Designing a minibinder against an archaeal tetraphosphatase

An exposed strand poses a double chemical problem: its backbone needs hydrogen-bond partners, while its aromatic and polar side chains need a complementary surface. Here a 72-residue minibinder meets such a site on archaeal bis(5'-nucleosyl)-tetraphosphatase (asymmetrical). All structures and binding effects below are computed, not measured.

Target sequence: MEEERSAGAIVFYRAEKILFLILHYSKGHWDFPKGHVEKGETDIAAMLRELKEETGIEDAKIVPKFRETINYFFTENGRKIKKQVVFFLVESGTNNVKLSHEHTDYAWLPYAEAMKKVTFNNARDVLKKAYEFLKQSSLSAFDCKHQ

Starting binder: QRRPRIYSFEELREAVAGEPEYRRVIDRIIRRLRRNGEPLSNYNIVLTFDDDILEFLREVEEWLREEFGDRQ

Structure prediction before any mutation:
């Protein structure tokens, strides 16, 4: 079984509420920005490169000590693959998005709406962990009554 | 064509409730993950209509054996 590694970002923007960025992939699902970690590239470097390529976001601040991993088993072109995706939590300084051709739409959503929007249960689980992390962090500015 | 479907192993186990051989392999996968302290929610299998599901589950089991060793 072949092994692959990707890095992705749970991206948020501070408006009146914290808004999460969810992308619509041309394959028809809603998920976070992510892409392959290239040879010689760190997970963080890959995440920042993919974020820029997919969304145009360059003003990105990584929230320290958040790192979550999910694992997939899938078949592609007759090959069986185990893929690991590591997710970081990232504050964007902008809500402007310039999509790549691989994505057909995007949305900035509060937590409850983002939880409904993401297509897959593992994405919902990672989003929940990110939200709980922000809620408990001394770096967070959001009000606990709005959860 | 048809979209791939993503399952946790618990979801797949429910989806194949009438298939004892499939359920036996899935139960072994779940047991191995649990014994090694792996959260089941962090593991997913993506299936298309083309997949030989039982063969694929056996390959997943073998990968887990190699990754975590022969832990009982």
């Amino acid at each position: 079984m072949e092994e692959e590694r990707s890095a992705g970002a749970i991206v948020f923007y501070r408006a009146e509420k914290i808004l999460f960025l969810i992308l619509h992939y041309s394959k028809g699902h809603w998920d976070f920005p992510k892409g392959h970690v290239e040879k010689g590239e760190t997970d963080i470097a890959a995440m920042l490169r993919e974020l820029k390529e997919e969304t145009g976001i360059e003003d990105a601040k990584i929230v320290p000590k958040f790192r979550e991993t999910i694992n997939y088993f899938f078949t592609e072109n007759g090959r069986k693959i185990k893929k690991q995706v590591v997710f970081f939590l990232v504050e964007s300084g902008t809500n402007n998005v310039k999509l790549s051709h691989e994505h057909t739409d995007y949305a900035w959503l509060p937590y409850a709406e983002a939880m409904k929007k993401v297509t897959f249960n593992n994405a919902r689980d990672v989003l929940k962990k990110a939200y709980e992390f922000l809620k408990q962090s001394s770096l967070s500015a959001f009000d606990c009554k709005h959860q | 064509q048809r979209r791939p479907r993503i399952y946790s192993f618990e979801e797949l186990r429910e989806a194949v409730a009438g298939e004892p051989e499939y359920r036996r392999v899935i139960d072994r996968i779940i047991r191995r993950l649990r014994r090694n302290g792996e959260p089941l929610s962090n593991y997913n299998i993506v299936l298309t209509f083309d997949d030989d599901i039982l063969e694929f589950l056996r390959e997943v089991e073998e990968w887990l054996r190699e990754e975590f060793g022969d832990r009982q």

The binder's second strand pairs with target Asn71 and Phe73, and its third helix lies against target Phe73, Lys80 and Lys82. Each variant mutates the incumbent, the best binder so far.

1. What do Y43K and V46T do to the pairing strand? Result: The modelled interaction gets much weaker. Binder Tyr43 originally rests on target Asn71 and Phe73, and binder Val46 on target Phe74. The variant cannot be placed reliably, so lost hydrophobic contact is only a plausible cause.

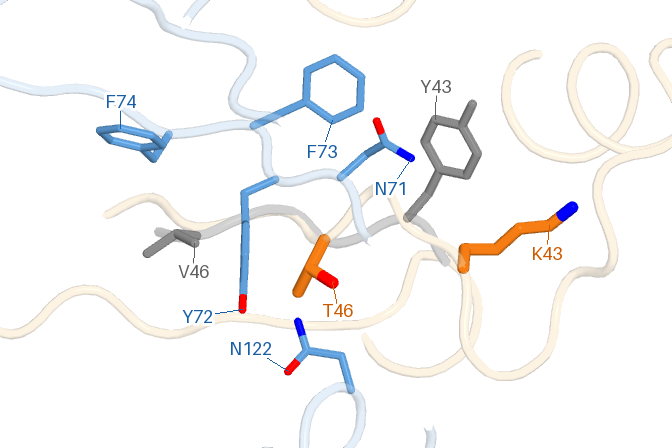
Y43K and V46T are overlaid on the earlier pose near target Asn71, Phe73 and Phe74, with old side chains gray, new ones orange and target residues blue. In every panel, a dashed line is a polar contact in that particular model; the text goes by what most predictions agree on, which may be fewer bonds.

2. How does E11D, in the first helix, fare with Y43Q? Result: Predicted binding weakens. The shorter Asp11 loses the binder's hydrogen bond to target Asn121, while Gln43 gives up contact with target Asn71 and Phe73. Either loss could matter.

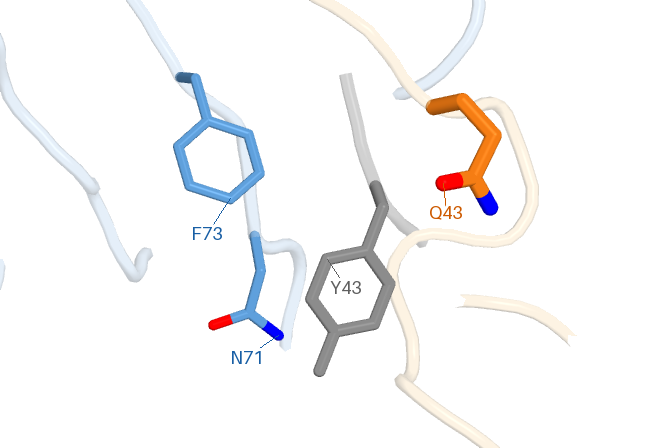
Y43Q is shown beside target Asn71 and Phe73.

3. What follows from N42Q in a loop and W63A in the third helix? Result: The modelled interaction is about unchanged. Binder Gln42 keeps its backbone bonds to target Asn71. Removing the tryptophan ring sacrifices contact with target Glu3, Phe73 and Lys82, and the bond to target Asn121 also goes. In possible compensation, binder Leu64 reaches target Phe73 and binder Glu67 forms a salt bridge with target Lys82.

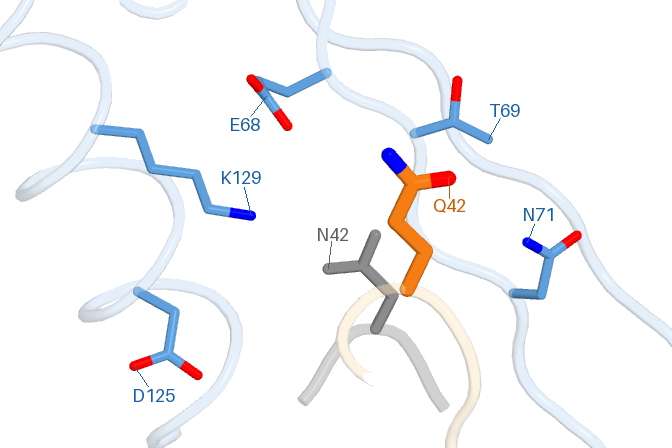
N42Q appears with target Thr69, Asn71 and Lys129.

4. Does the loop mutation R3H matter? Result: Predicted strength stays about level. The hydrogen bond from binder Arg3 to the backbone of target Gly28 disappears, suggesting that it contributes little.

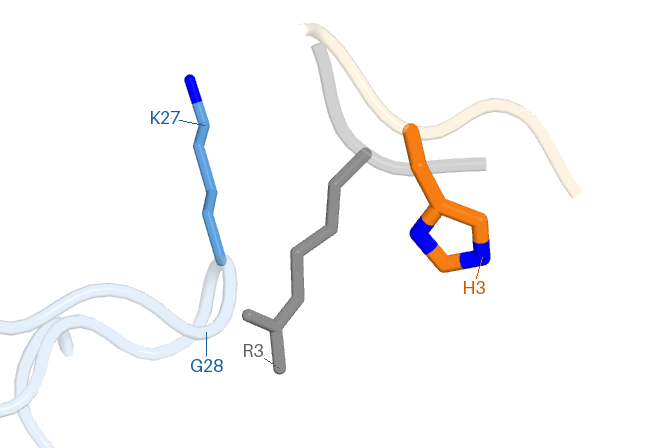
R3H is drawn near target Lys27 and Gly28.

5. What happens with V60M in the third helix? Result: A far weaker modelled interaction follows. Binder Val60 sits against target Phe73, and the variant has no dependable binding pose. The longer methionine may not fit there.

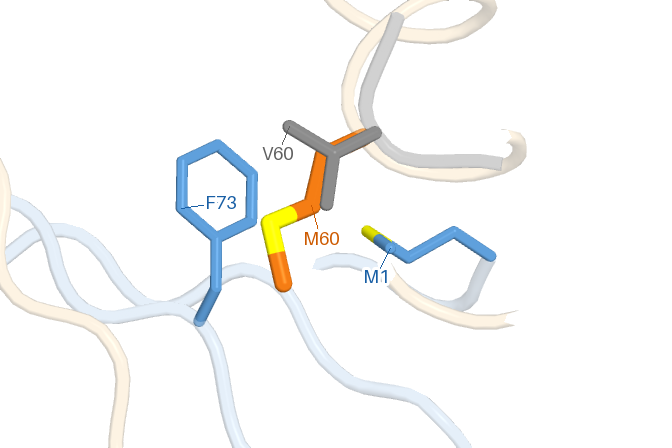
V60M is shown with target Met1 and Phe73.

6. How do R3L and the third-helix mutation F56Y combine? Result: They weaken the modelled interaction. Binder Leu3 trades the bond to target Gly28 for contact with target His29. Binder Tyr56 hydrogen-bonds to the backbone of target Phe73 and Phe74 but leaves target Lys80. The new bonds may not repay the cost of stripping water from the hydroxyl, though neither mutation is tested alone.

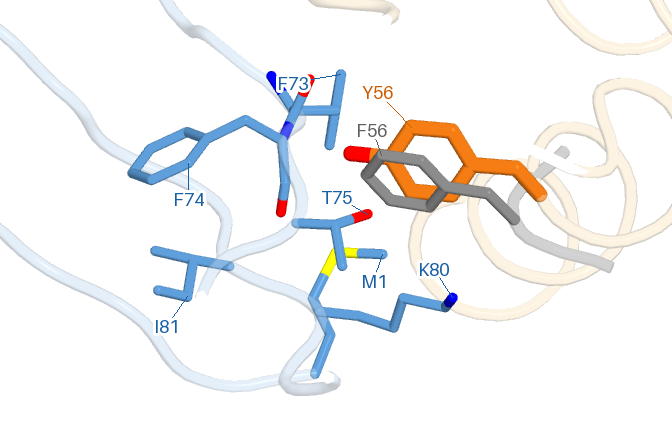
F56Y appears beside target Phe73, Phe74 and Lys80.

7. What about Y43W with F56M? Result: The modelled interaction gets stronger, and this variant becomes the incumbent. Binder Trp43 covers target Asn71 and Phe73 and now reaches target Lys82, while binder Met56 keeps the phenylalanine's partners. Binder Glu55 gains contact with target Lys80, although binder Asn44 and Ile45 lose target Asn122 and Phe73, respectively. The broader ring plausibly helps, but the credit belongs to the pair.

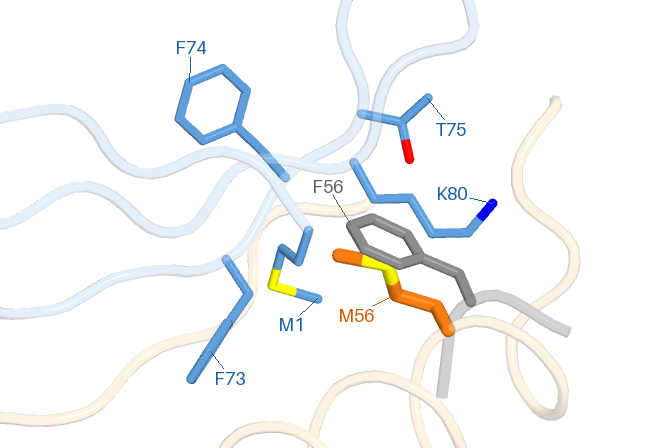
F56M is drawn with target Phe73, Phe74 and Lys80.

8. What do the helix mutations F9Q and E55Y bring? Result: Predicted binding is much weaker. No trustworthy pose emerges. The incumbent's Phe9 touches target Phe73 and its Glu55 forms a salt bridge with target Lys80, so losing either the ring or the charge could be responsible.

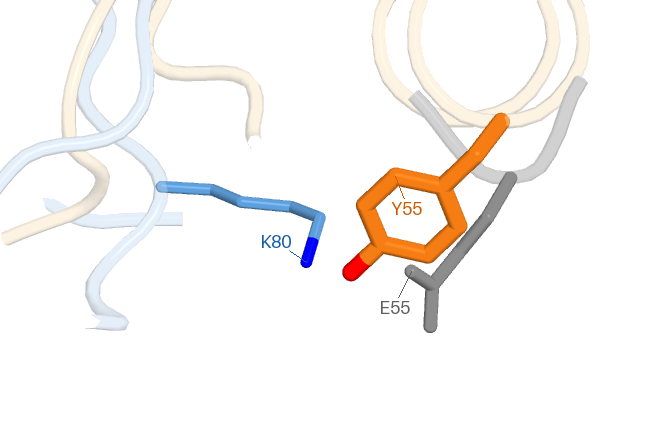
E55Y is overlaid on the earlier pose beside target Lys80.

9. How do I6Y in the first strand and L64A in the third helix fare? Result: The modelled interaction weakens. Binder Tyr6 adds target Tyr72 to its neighbours, target Phe120 and Asn122, but binder Ala64 no longer reaches target Phe73. Binder Glu67 also comes near target Glu3, so charge repulsion may contribute.

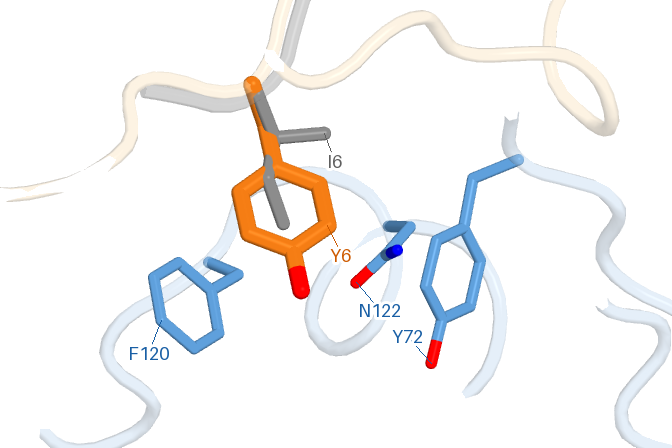
I6Y is shown among target Tyr72, Phe120 and Asn122.

10. What is the effect of I6M with N44G? Result: Modelled strength hardly moves. Binder Met6 adds contact with target Tyr72, and binder Gly44 preserves pairing with target Asn71 and Phe73, which uses only backbone atoms.

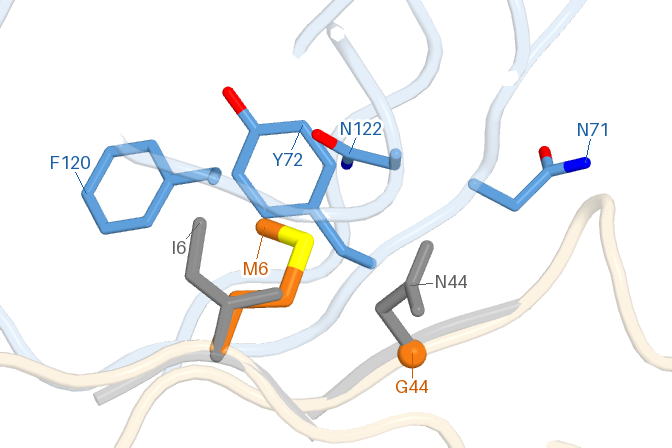
N44G and I6M appear with target Asn71, Tyr72, Phe120 and Asn122.

11. Where do W43F and E59Q lead? Result: The modelled interaction becomes far weaker. Binder Phe43 retains target Asn71 and Phe73 but misses target Lys82. In the binder's third helix, Gln59 merely grazes target Lys80, against which the glutamate rests. Both mutations may contribute.

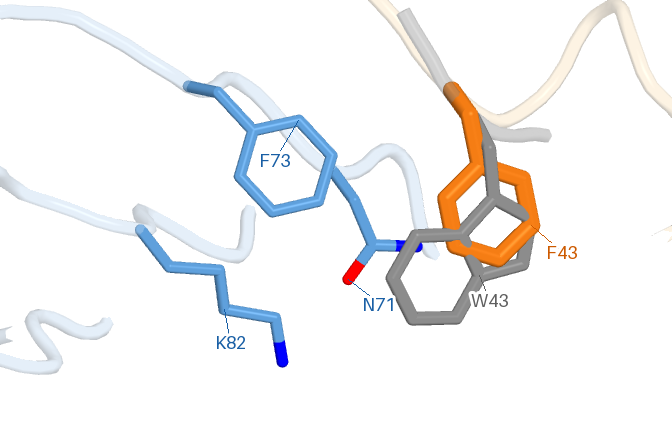
W43F is drawn beside target Asn71, Phe73 and Lys82.

12. What happens when I6T accompanies F9W? Result: Weaker binding is predicted. Binder Thr6 only brushes target Phe120 and loses target Asn122, while binder Trp9 stays on target Phe73. The smaller, polar threonine is a plausible cause, but tryptophan's bulk cannot be excluded.

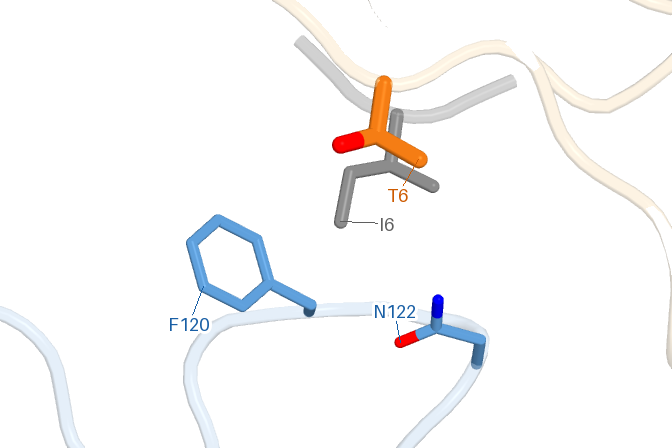
I6T is shown near target Phe120 and Asn122.

13. How does V60L compare? Result: It greatly weakens the modelled interaction. Binder Leu60 still touches target Phe73, so the contacts do not explain the drop. Together with V60M, it suggests a space suited to compact valine.

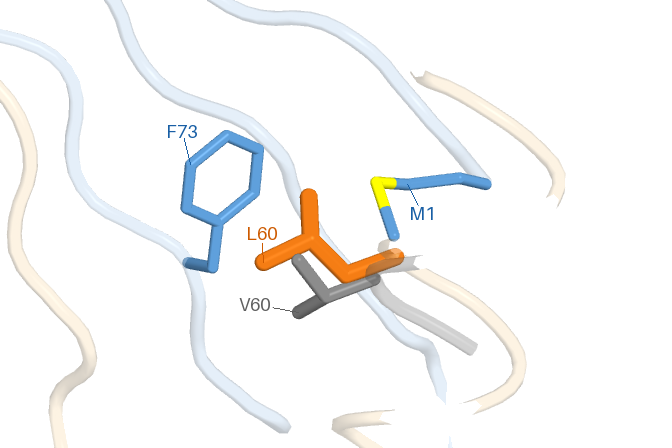
V60L appears with target Met1 and Phe73.

14. What does W43Q do alone? Result: Predicted binding gets much weaker. Binder Gln43 keeps target Asn71 but loses target Phe73 and Lys82. An amide apparently cannot replace the broad aromatic face.

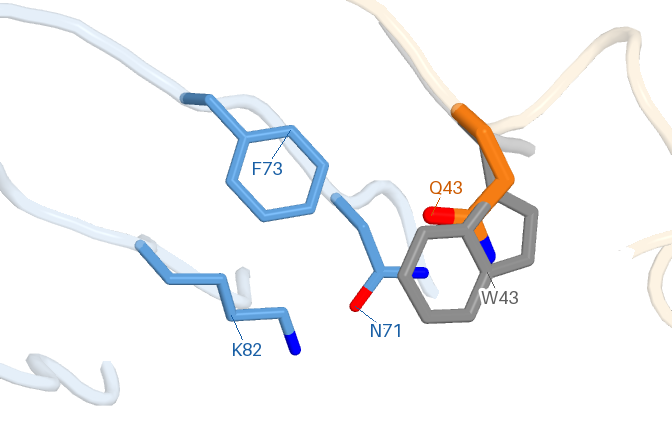
W43Q is drawn with target Asn71, Phe73 and Lys82.

15. What comes of N44H in the pairing strand? Result: The modelled interaction strengthens, making this the incumbent. Binder His44 keeps the backbone bonds to target Asn71 and Phe73 and now leans on target Asn122. That added contact probably explains the gain.

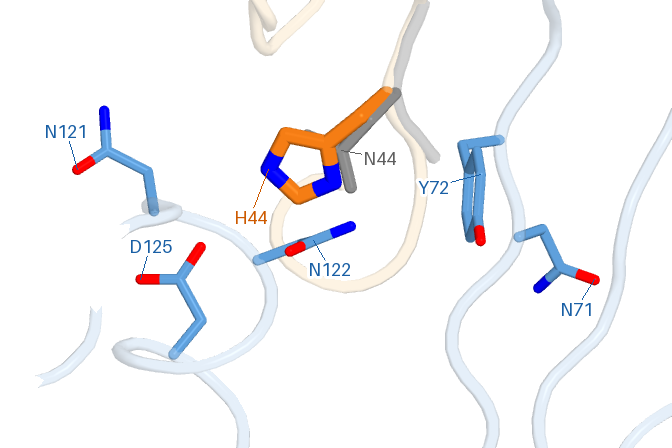
N44H is shown near target Asn71, Tyr72 and Asn122.

16. How does W43H fare? Result: The computed interaction is far weaker. Like glutamine, binder His43 contacts target Asn71 but not target Phe73 or Lys82. A small, polar ring seems insufficient here.

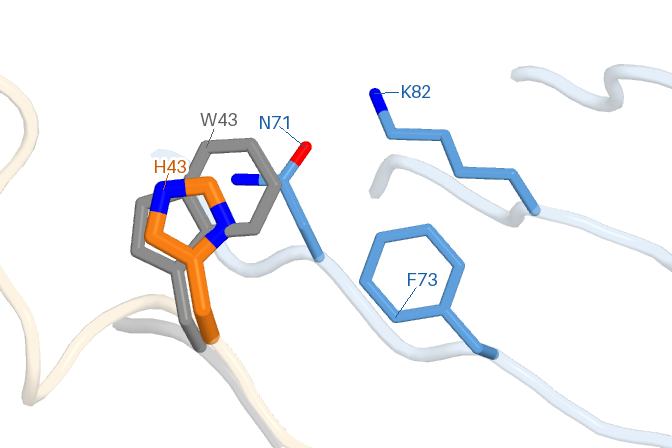
W43H appears beside target Asn71, Phe73 and Lys82.

17. What do I6M and H44I do together? Result: The modelled interaction holds roughly steady. Both new side chains touch target Tyr72. Binder Ile44 preserves strand pairing and contact with target Asn122, while binder Met6 loses that residue and binder Trp43 loses target Lys82. Histidine may therefore not be the only fit at position 44.

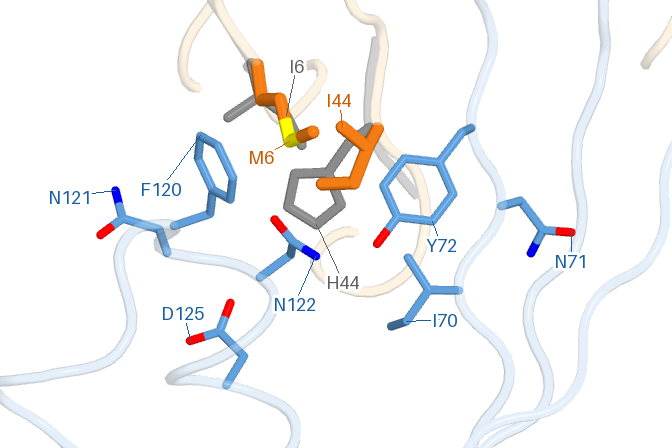
H44I and I6M are drawn with target Tyr72, Phe120 and Asn122.

18. What does the charge reversal E59R do? Result: Predicted strength is about the same. Binder Arg59 still lies against target Lys80 despite their like charges. A negative charge seems unnecessary here, which points toward W43F as the likelier cause in variant 11.

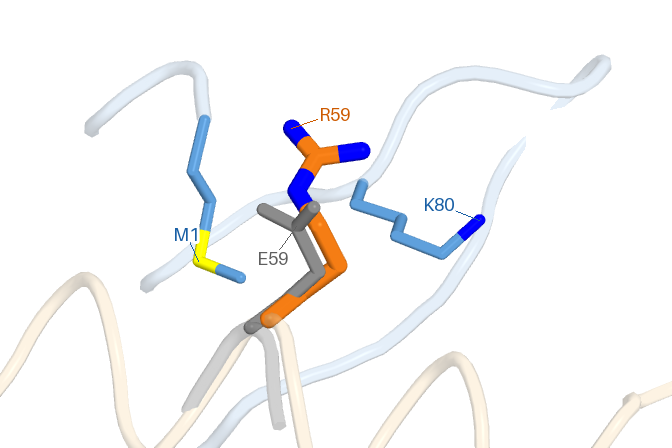
E59R is shown with target Met1 and Lys80.

The best design carries Y43W, N44H and F56M, and its modelled interaction is far stronger than the starting binder's.

Final binder: QRRPRIYSFEELREAVAGEPEYRRVIDRIIRRLRRNGEPLSNWHIVLTFDDDILEMLREVEEWLREEFGDRQ

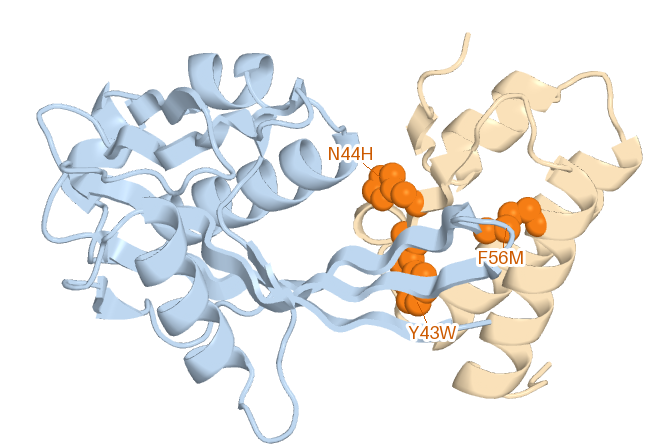
The final complex shows the target in pale blue and the binder in pale orange, with side chains that differ from the start as orange spheres.

What does this target want from a binder? The predictions favor a strand whose backbone at positions 42, 44 and 46 pairs with target Asn71 and Phe73. On that strand they favor tryptophan at 43, spanning target Asn71, Phe73 and Lys82, and a side chain at 44, such as histidine, that reaches target Asn122. Binder Phe9, Met56 and compact Val60 give target Phe73 hydrophobic surroundings, while a sizeable nonpolar residue at binder position 6 covers target Phe120.

The predictions argue against smaller polar residues at binder position 43 and longer ones at 60. Tyrosine at 56, threonine at 6 and glutamine at 9 also look unfavorable, though each is seen only alongside another mutation. Binder positions 3, 59 and 63 appear more forgiving.